Side-chain edits in a nanobody against the phosphocarrier protein HPr

A phenylalanine, set in a helix beside a methionine and a leucine, was the landmark of this site on an HPr family phosphocarrier protein from Bacillota. The binder was a 122-residue nanobody. All structures and effects on binding were computed, not measured.

Target sequence: MVSFDYKIKDSMGLHARPVGIMVKASAPYKHTKVTVTHNGASADGKRMFAILGLQVNQGETISVSVEGENEQELADAIRGIFQSENL

Starting binder: QVQLVESGGGLVQAGGSLRLSCAASGRISNFYVVGWFRQAPGKERDIVAAIYRKRGETYYADSVKGRFTISRDNAKNTVYLQMNSLKPEDTAVYYCNANSDNGPRRGEGASWGQGTQVTVSS

In silico complex, binder last:
Amino acid sequence: MVSFDYKIKDSMGLHARPVGIMVKASAPYKHTKVTVTHNGASADGKRMFAILGLQVNQGETISVSVEGENEQELADAIRGIFQSENL
Amino acid sequence: QVQLVESGGGLVQAGGSLRLSCAASGRISNFYVVGWFRQAPGKERDIVAAIYRKRGETYYADSVKGRFTISRDNAKNTVYLQMNSLKPEDTAVYYCNANSDNGPRRGEGASWGQGTQVTVSS
């Protein structure tokens, strides 16, 4: 299992554009589980509207955990997406 | 669990219009976000549009901006997708989805339904 924390800097919070890119990038990893956690609530990282429903705002921190085949590769890709989208 | 039922699909010529409906088994007004996805044969399911509960904020995929409009009618407990200027590449099964409707399970999404087929002929 690989995990990382990420502090949201985007004024729109954890919003549809970066989440949609993350979900699309994760979809081909059929044997890898992605979980997004915020303040004790968790969402399946392959379900865009579950993630958006966490209602994470600017300045708040999420935890992303990735477990399964190619978990490091996928975790790195997700972190890179967040950085490139200036989330 | 909350179920979402899609309807309004059909066969239409390019340049035509359709309006899709998404009816919820629970109260649609309780969802933080509701939206539409589509899946063409052999492709992954992609986001098309979303509408947030607060302030009616919306999101559109670049491929549909200016042509599609998402809206919500709380009195009818339904979310709509108005699709104008349809193109053959819009051909897909369309699904609606939402976050969990409230409470400590806010990070759960609704289950996917059967979807509604949209076919745009040239």

Numbering ran sequentially along each chain, not by an antibody scheme. Each round edited the binder and was compared with the parent, the best design up to that point.

Round 1. Asn99Leu, Arg106Gly and Ala110Leu altered CDR3. Asn99 had rested on target Gly53, while Arg106 had hydrogen-bonded to the backbone of target Leu54, and the backbone of Ala110 to target Arg47. The edits were predicted to make the binder stickier, and this design became the parent. The pose shifted: Leu99 met target Phe49 and Leu52, Gly106 bonded backbone to backbone with target Gly53, and Leu110 found no steady partner. Hydrophobic burial and a closer backbone approach may both have helped.

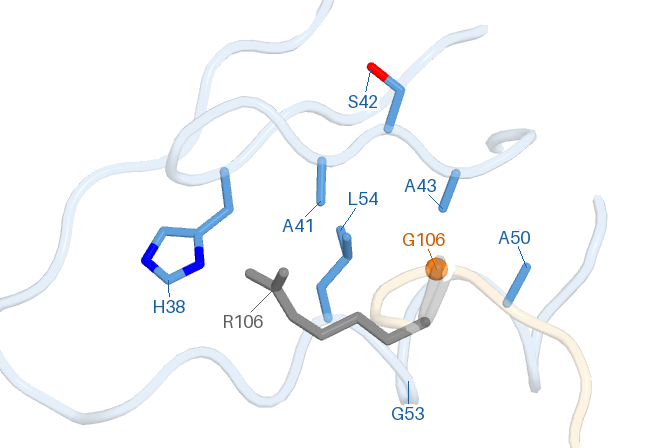
Arg106Gly near target Gly53 and Leu54, with the old side chain gray, the new one orange and target residues blue. Dashes in these pictures mark polar contacts in a single prediction; only those that persist from model to model count as bonds in the text.

Round 2. Tyr32Trp and Ala98His came next. Tyr32, in CDR1, had bonded to the target's Leu52 backbone and leaned on its Gln55; Ala98, in CDR3, had grazed target Phe49. The predicted grip loosened, and the parent stayed. Trp32 lay against target Leu52, Gly53 and Gln55 without the hydrogen bond, and His98 remained marginal. Extra ring surface perhaps could not repay that bond and the lost salt bridge from binder Glu108 to target Arg47.

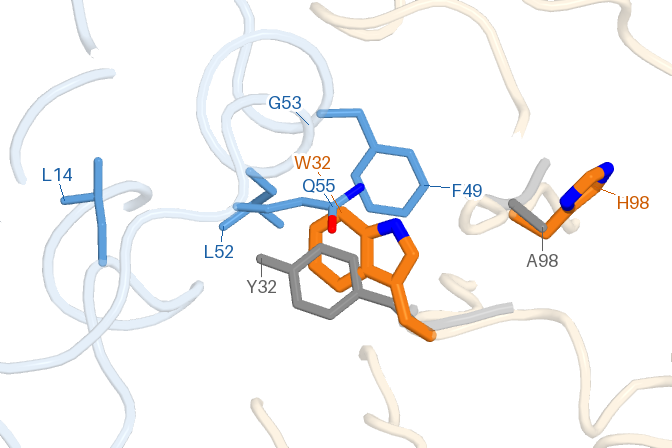
Tyr32Trp and Ala98His with target Phe49, Leu52, Gly53 and Gln55.

Round 3. Ile28Thr and Val33Leu changed CDR1, where Ile28 had lacked a steady contact and Val33 had touched target Phe49. The target was predicted to be better engaged, and both edits were carried forward. Thr28 also had no lasting partner, but Leu33 reached target Leu52 as well as Phe49. The longer side chain plausibly covered this hydrophobic patch more fully, though it was not tested alone.

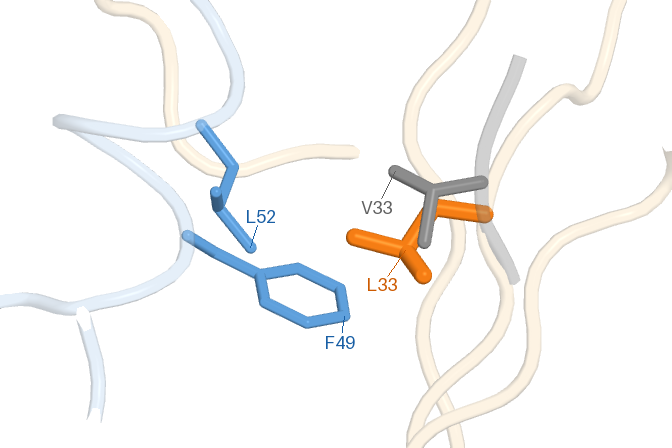
Val33Leu beside target Phe49 and Leu52.

Round 4. Tyr32Arg was paired with Arg105Gly. Tyr32 had held target Leu52 and Gln55. Arg105, in CDR3, had lain against target His38 and Ala41, bonding to the His38 side chain and the backbones of His38 and Leu54. The variant was predicted to bind far more loosely and was dropped. Arg32 bonded to the target's Gly53 backbone instead, while Gly105 only brushed the surface. Losing the hydrogen-bond donors of Arg105 was a likely cost.

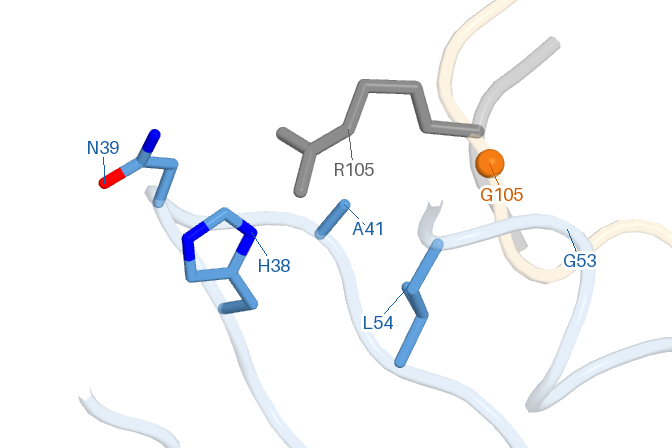
Arg105Gly near target His38, Ala41 and Leu54.

Round 5. Leu99Phe and Gly106Trp replaced the leucine on target Phe49 and Leu52 and the glycine bonded to target Gly53. The complex was expected to be far looser, so the parent remained. The binder could not be placed reliably, leaving no contacts to interpret. Crowding by the new rings was one possibility.

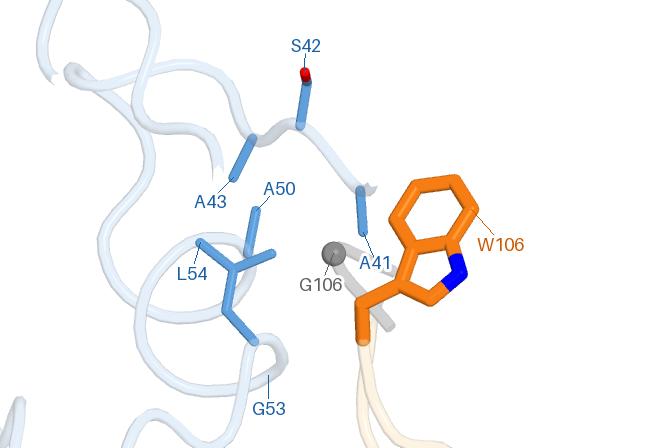
Gly106Trp near target Ala50, Gly53 and Leu54.

Round 6. Leu33Phe came with Tyr52Arg and Tyr59Glu in CDR2. Leu33 had covered target Phe49 and Leu52, Tyr52 had rested on target Ala16 and bonded to its backbone, and Tyr59 had touched target Ala16, Gly20 and Met48. The set was predicted to be strongly detrimental and was discarded. In a shifted pose, Phe33 added target Ala16, Arg52 moved to target Met12, and Glu59 bonded to target His15 and the nearby backbone. Charged side chains may have suited this largely nonpolar surface less well than tyrosines.

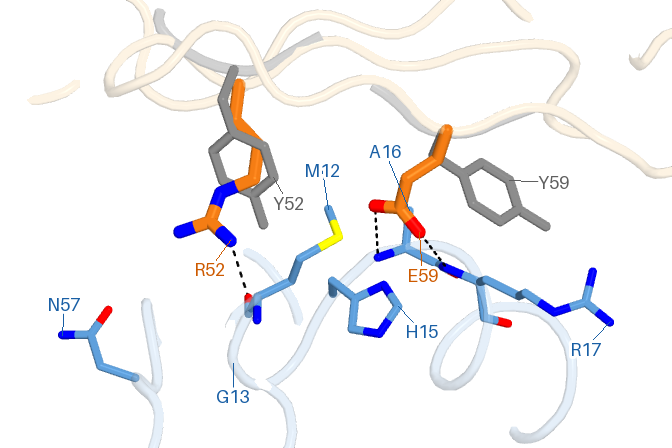
Tyr59Glu and Tyr52Arg near target Met12, His15, Ala16 and Arg17, with the old binder laid onto the new pose.

Round 7. Tyr32Met, Glu57Ser and Tyr59Asn replaced the tyrosine on target Leu52 and Gln55, the CDR2 glutamate bonded to target His15, and the tyrosine on target Ala16, Gly20 and Met48. The binder was modelled as far less sticky, and the parent stood. The pose moved, with Met32 on target Gly53, Ser57 unengaged, and Asn59 against target His15, Ala16 and Leu52. Giving up several anchors together probably outweighed the new contacts.

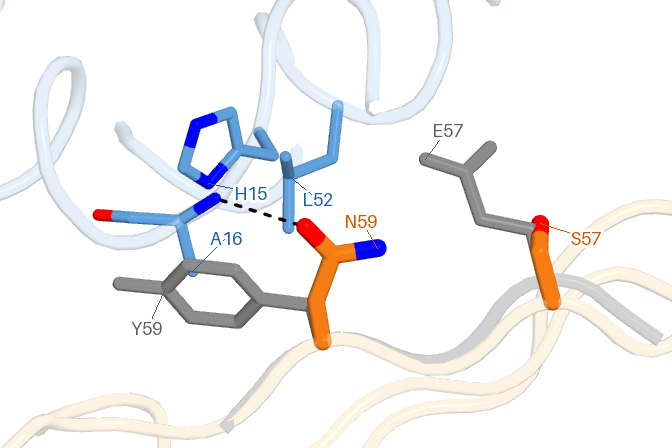
Tyr59Asn and Glu57Ser near target His15, Ala16 and Leu52, with the old binder laid onto the new pose.

Round 8. Leu99Phe returned with Arg105Ser. Leu99 had sat on target Phe49 and Leu52, and Arg105 had bridged target His38 and Leu54. The computed grip loosened, and neither edit was kept. Phe99 touched target Phe49, Ala50 and Gly53 but left Leu52, while Ser105, presumably too short, held nothing steadily. Since Phe99 could be accommodated here, Trp106 became the likelier source of trouble in round 5.

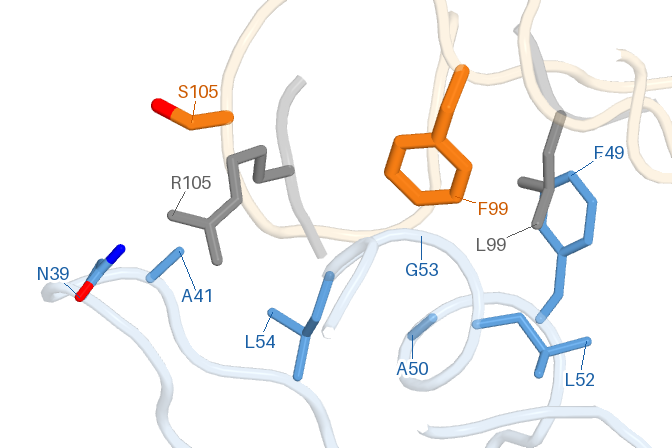
Leu99Phe and Arg105Ser with target Ala41, Phe49, Leu52 and Leu54.

Round 9. Arg55Ser in CDR2 joined Asn97Arg and Leu99Met in CDR3. Arg55 had leaned on target Met12, Asn97 had skimmed target Phe49, and Leu99 had covered target Phe49 and Leu52. Predicted engagement was far worse, and the parent stayed. No dependable arrangement emerged. A positive charge beside the hydrophobic patch and target Arg47 might have been unwelcome, but this was conjecture.

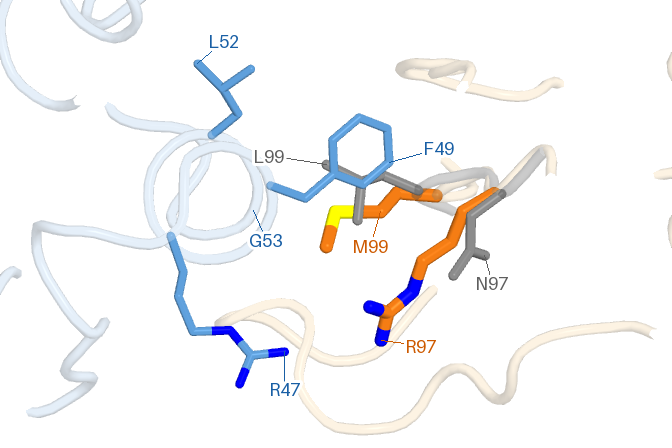
Leu99Met and Asn97Arg near target Arg47, Phe49 and Leu52.

Round 10. Tyr32Arg was combined with Glu57Val. Tyr32 had contacted target Leu52 and Gln55, and Glu57 had bonded to target His15. The prediction was a looser binder, which was set aside. Arg32 reproduced the tyrosine's contacts, whereas Val57 moved onto target Met12. Valine's side chain cannot hydrogen-bond, so losing the histidine was a plausible cause.

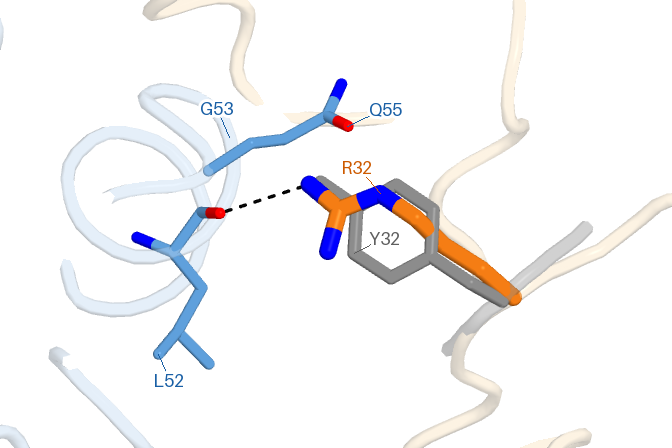
Tyr32Arg beside target Leu52, Gly53 and Gln55.

Round 11. Asp101Met and Gly107Ala changed the CDR3 fringe. Asp101 had grazed target Gln55, and Gly107 had skimmed target Phe49, Ala50 and Gly53. The complex was predicted to be tighter, and this design became the parent. The Met101 backbone bonded to target Gln55, while Ala107 stayed peripheral. Target Arg47 gained a salt bridge from framework Glu44 and a bond from the framework Arg45 backbone, although binder Gly106 lost its bond to target Gly53. With little direct role for either new side chain, a resettled loop seemed the likelier explanation.

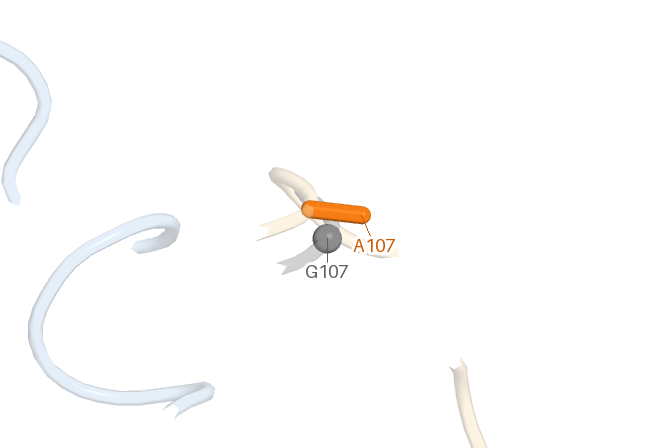
Gly107Ala, with no target residue close enough to be drawn.

Round 12. Leu33Met, Arg105Gly and Gly106Gln were introduced together. Leu33 had covered target Phe49 and Leu52, Arg105 had bonded to target His38 and Leu54, and Gly106 had hovered by target Ser42, Ala43, Ala50, Gly53 and Leu54. The combination was predicted to be highly detrimental and was dropped. Its placement was too uncertain to reveal contacts, though removing Arg105 had accompanied earlier losses too.

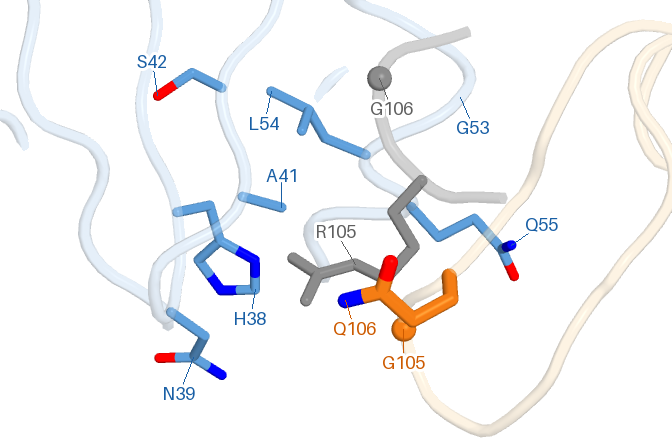
Arg105Gly and Gly106Gln near target His38, Ala41 and Leu54, with the variant laid onto the earlier design's pose.

Round 13. Arg55Tyr and Ser100Tyr replaced the arginine on target Met12 and a CDR3 serine that had brushed target Gln55. The binder was predicted to be far less sticky, and the parent remained. Tyr55 found no steady partner, and the Tyr100 backbone bonded to target Gln55. Binder Tyr32 lost its bond to target Leu52, and binder Glu44 and Arg45 released target Arg47, suggesting a disturbance well beyond the edited positions.

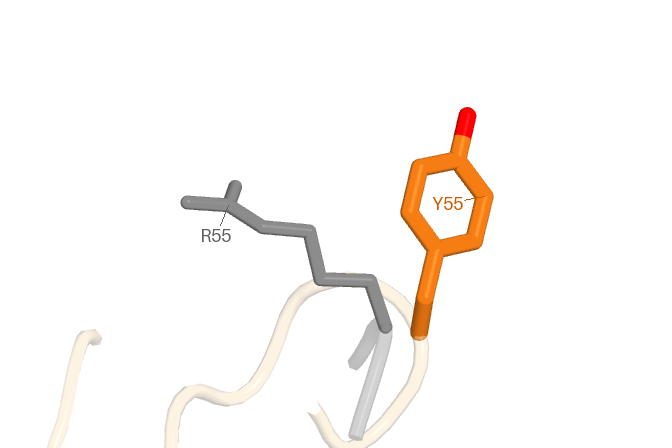
Arg55Tyr, with the old binder laid onto the new pose and no target residue close enough to be drawn.

Round 14. Ala50Ser and Arg105Tyr changed the CDR2 alanine on target Phe49 and the arginine bonded to target His38 and Leu54. The expected grip loosened greatly, so the parent stayed. Ser50 only skimmed target Ala16 and Met48, and Tyr105 lay on target Ala41 and Leu54 without hydrogen bonds. Bulk apparently could not replace arginine's donors, and a hydroxyl may have fitted poorly beside the target's phenylalanine.

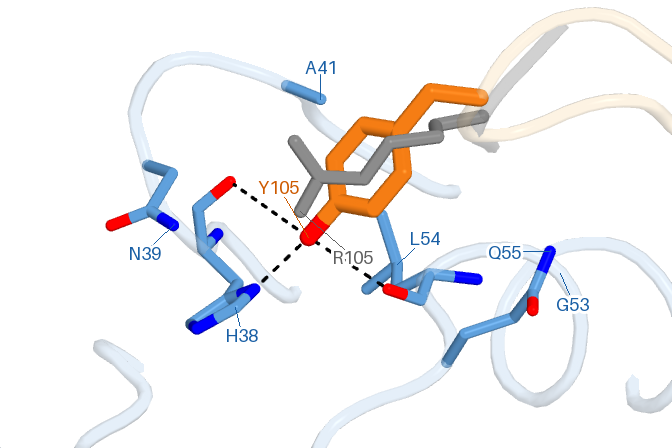
Arg105Tyr near target His38, Ala41 and Leu54.

Round 15. Tyr52Glu and Gly106Tyr replaced the tyrosine bonded to target Ala16 and the glycine hovering by target Gly53 and Leu54. Modelled engagement was far worse, and both edits were discarded. Glu52 kept the Ala16 contacts, and Tyr106 lay on target Ala41 and Leu54. Binder Ala50 left target Phe49, however, and the framework links to target Arg47 disappeared. The new ring may have levered the binder from its seat.

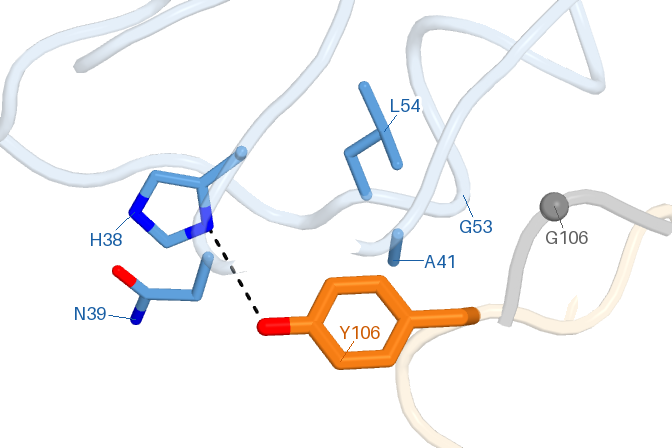
Gly106Tyr near target Ala41, Gly53 and Leu54, with the old binder laid onto the new pose.

Round 16. Val34Ala, in CDR1, came with Gly106Leu. Val34 had grazed target Phe49, and Gly106 had lain near target Gly53 and Leu54. Far looser binding was predicted, and the parent stood. Both new residues touched the target only lightly, yet binder Tyr32 lost its bond to target Leu52, and binder Ala50 left target Phe49. Crowding at 106 or weaker internal support at 34 could have been responsible.

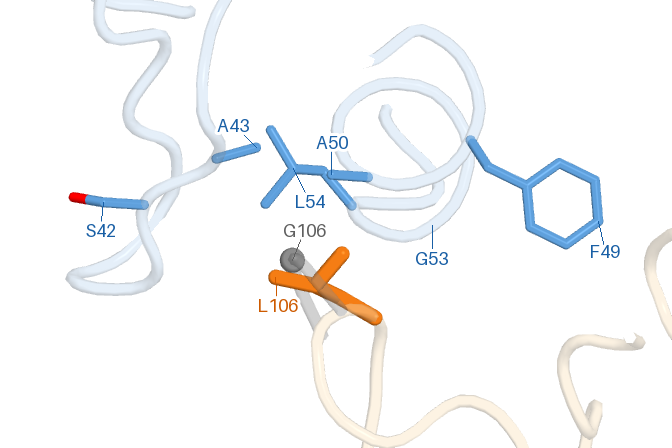
Gly106Leu near target Ser42, Ala50, Gly53 and Leu54.

Round 17. Tyr52Glu was paired with Ala107Ser. Tyr52 had held target Ala16, and Ala107 had skimmed target Phe49 and Ala50. The complex was predicted to be looser, and the parent was retained. Glu52 kept Ala16 and added target His15, while Ser107 stayed marginal. The contacts did not explain the decline, but its smaller size suggested that Tyr106 had added to the loss in round 15.

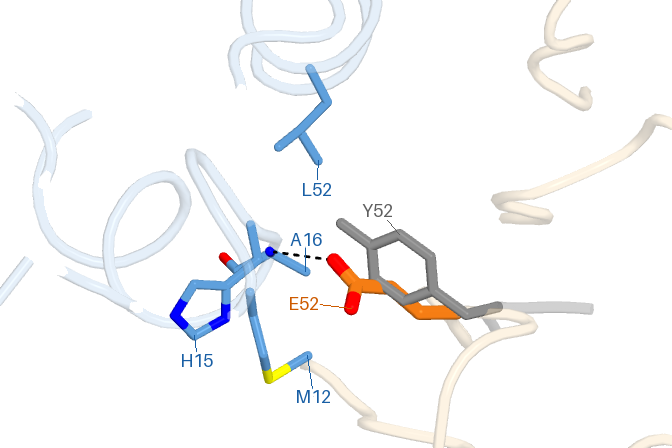
Tyr52Glu near target His15 and Ala16.

The best design came from round 11. It carried Ile28Thr, Val33Leu, Asn99Leu, Asp101Met, Arg106Gly, Gly107Ala and Ala110Leu, and was predicted to bind far better than the start, with a confidently modelled interface.

Final binder: QVQLVESGGGLVQAGGSLRLSCAASGRTSNFYLVGWFRQAPGKERDIVAAIYRKRGETYYADSVKGRFTISRDNAKNTVYLQMNSLKPEDTAVYYCNALSMNGPRGAEGLSWGQGTQVTVSS

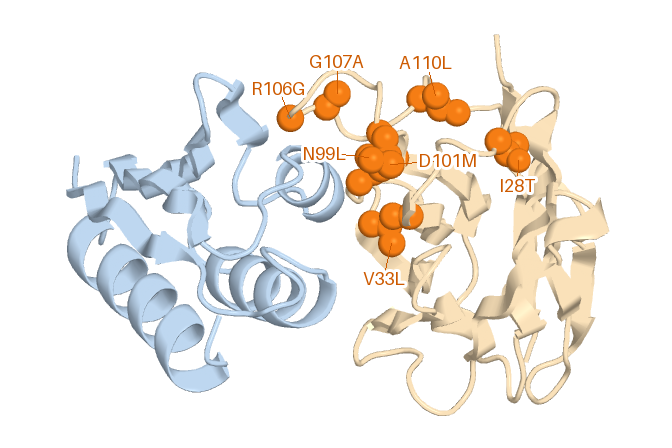
The final complex, with the target pale blue, the binder pale orange and side chains that differ from the start as orange spheres.

The predictions favored a hydrophobic center. Binder Leu33 and Leu99 covered target Phe49 and Leu52, while Phe37, Ile47 and the small Ala50 of the binder helped enclose that phenylalanine. Around them, they favored the binder's tyrosines: Tyr32 at the target's Leu52 backbone, Tyr52 at its Ala16, and Tyr59 at its Gly20 and Met48.

At the rim, the favored binder offered long, polar side chains: Arg105 for target His38 and the Leu54 backbone, Arg55 along target Met12, and Glu57 for target His15. Its acidic Glu44 and Glu108 met target Arg47, and its Asp62 met target Lys24.

Because edits always came in groups, these preferences remained inferences. The predictions most consistently disfavored replacing binder Arg105 or Tyr32 and putting anything larger than glycine at binder position 106. They also leaned against trading the CDR2 tyrosines for charged residues or bringing polar side chains up against target Phe49.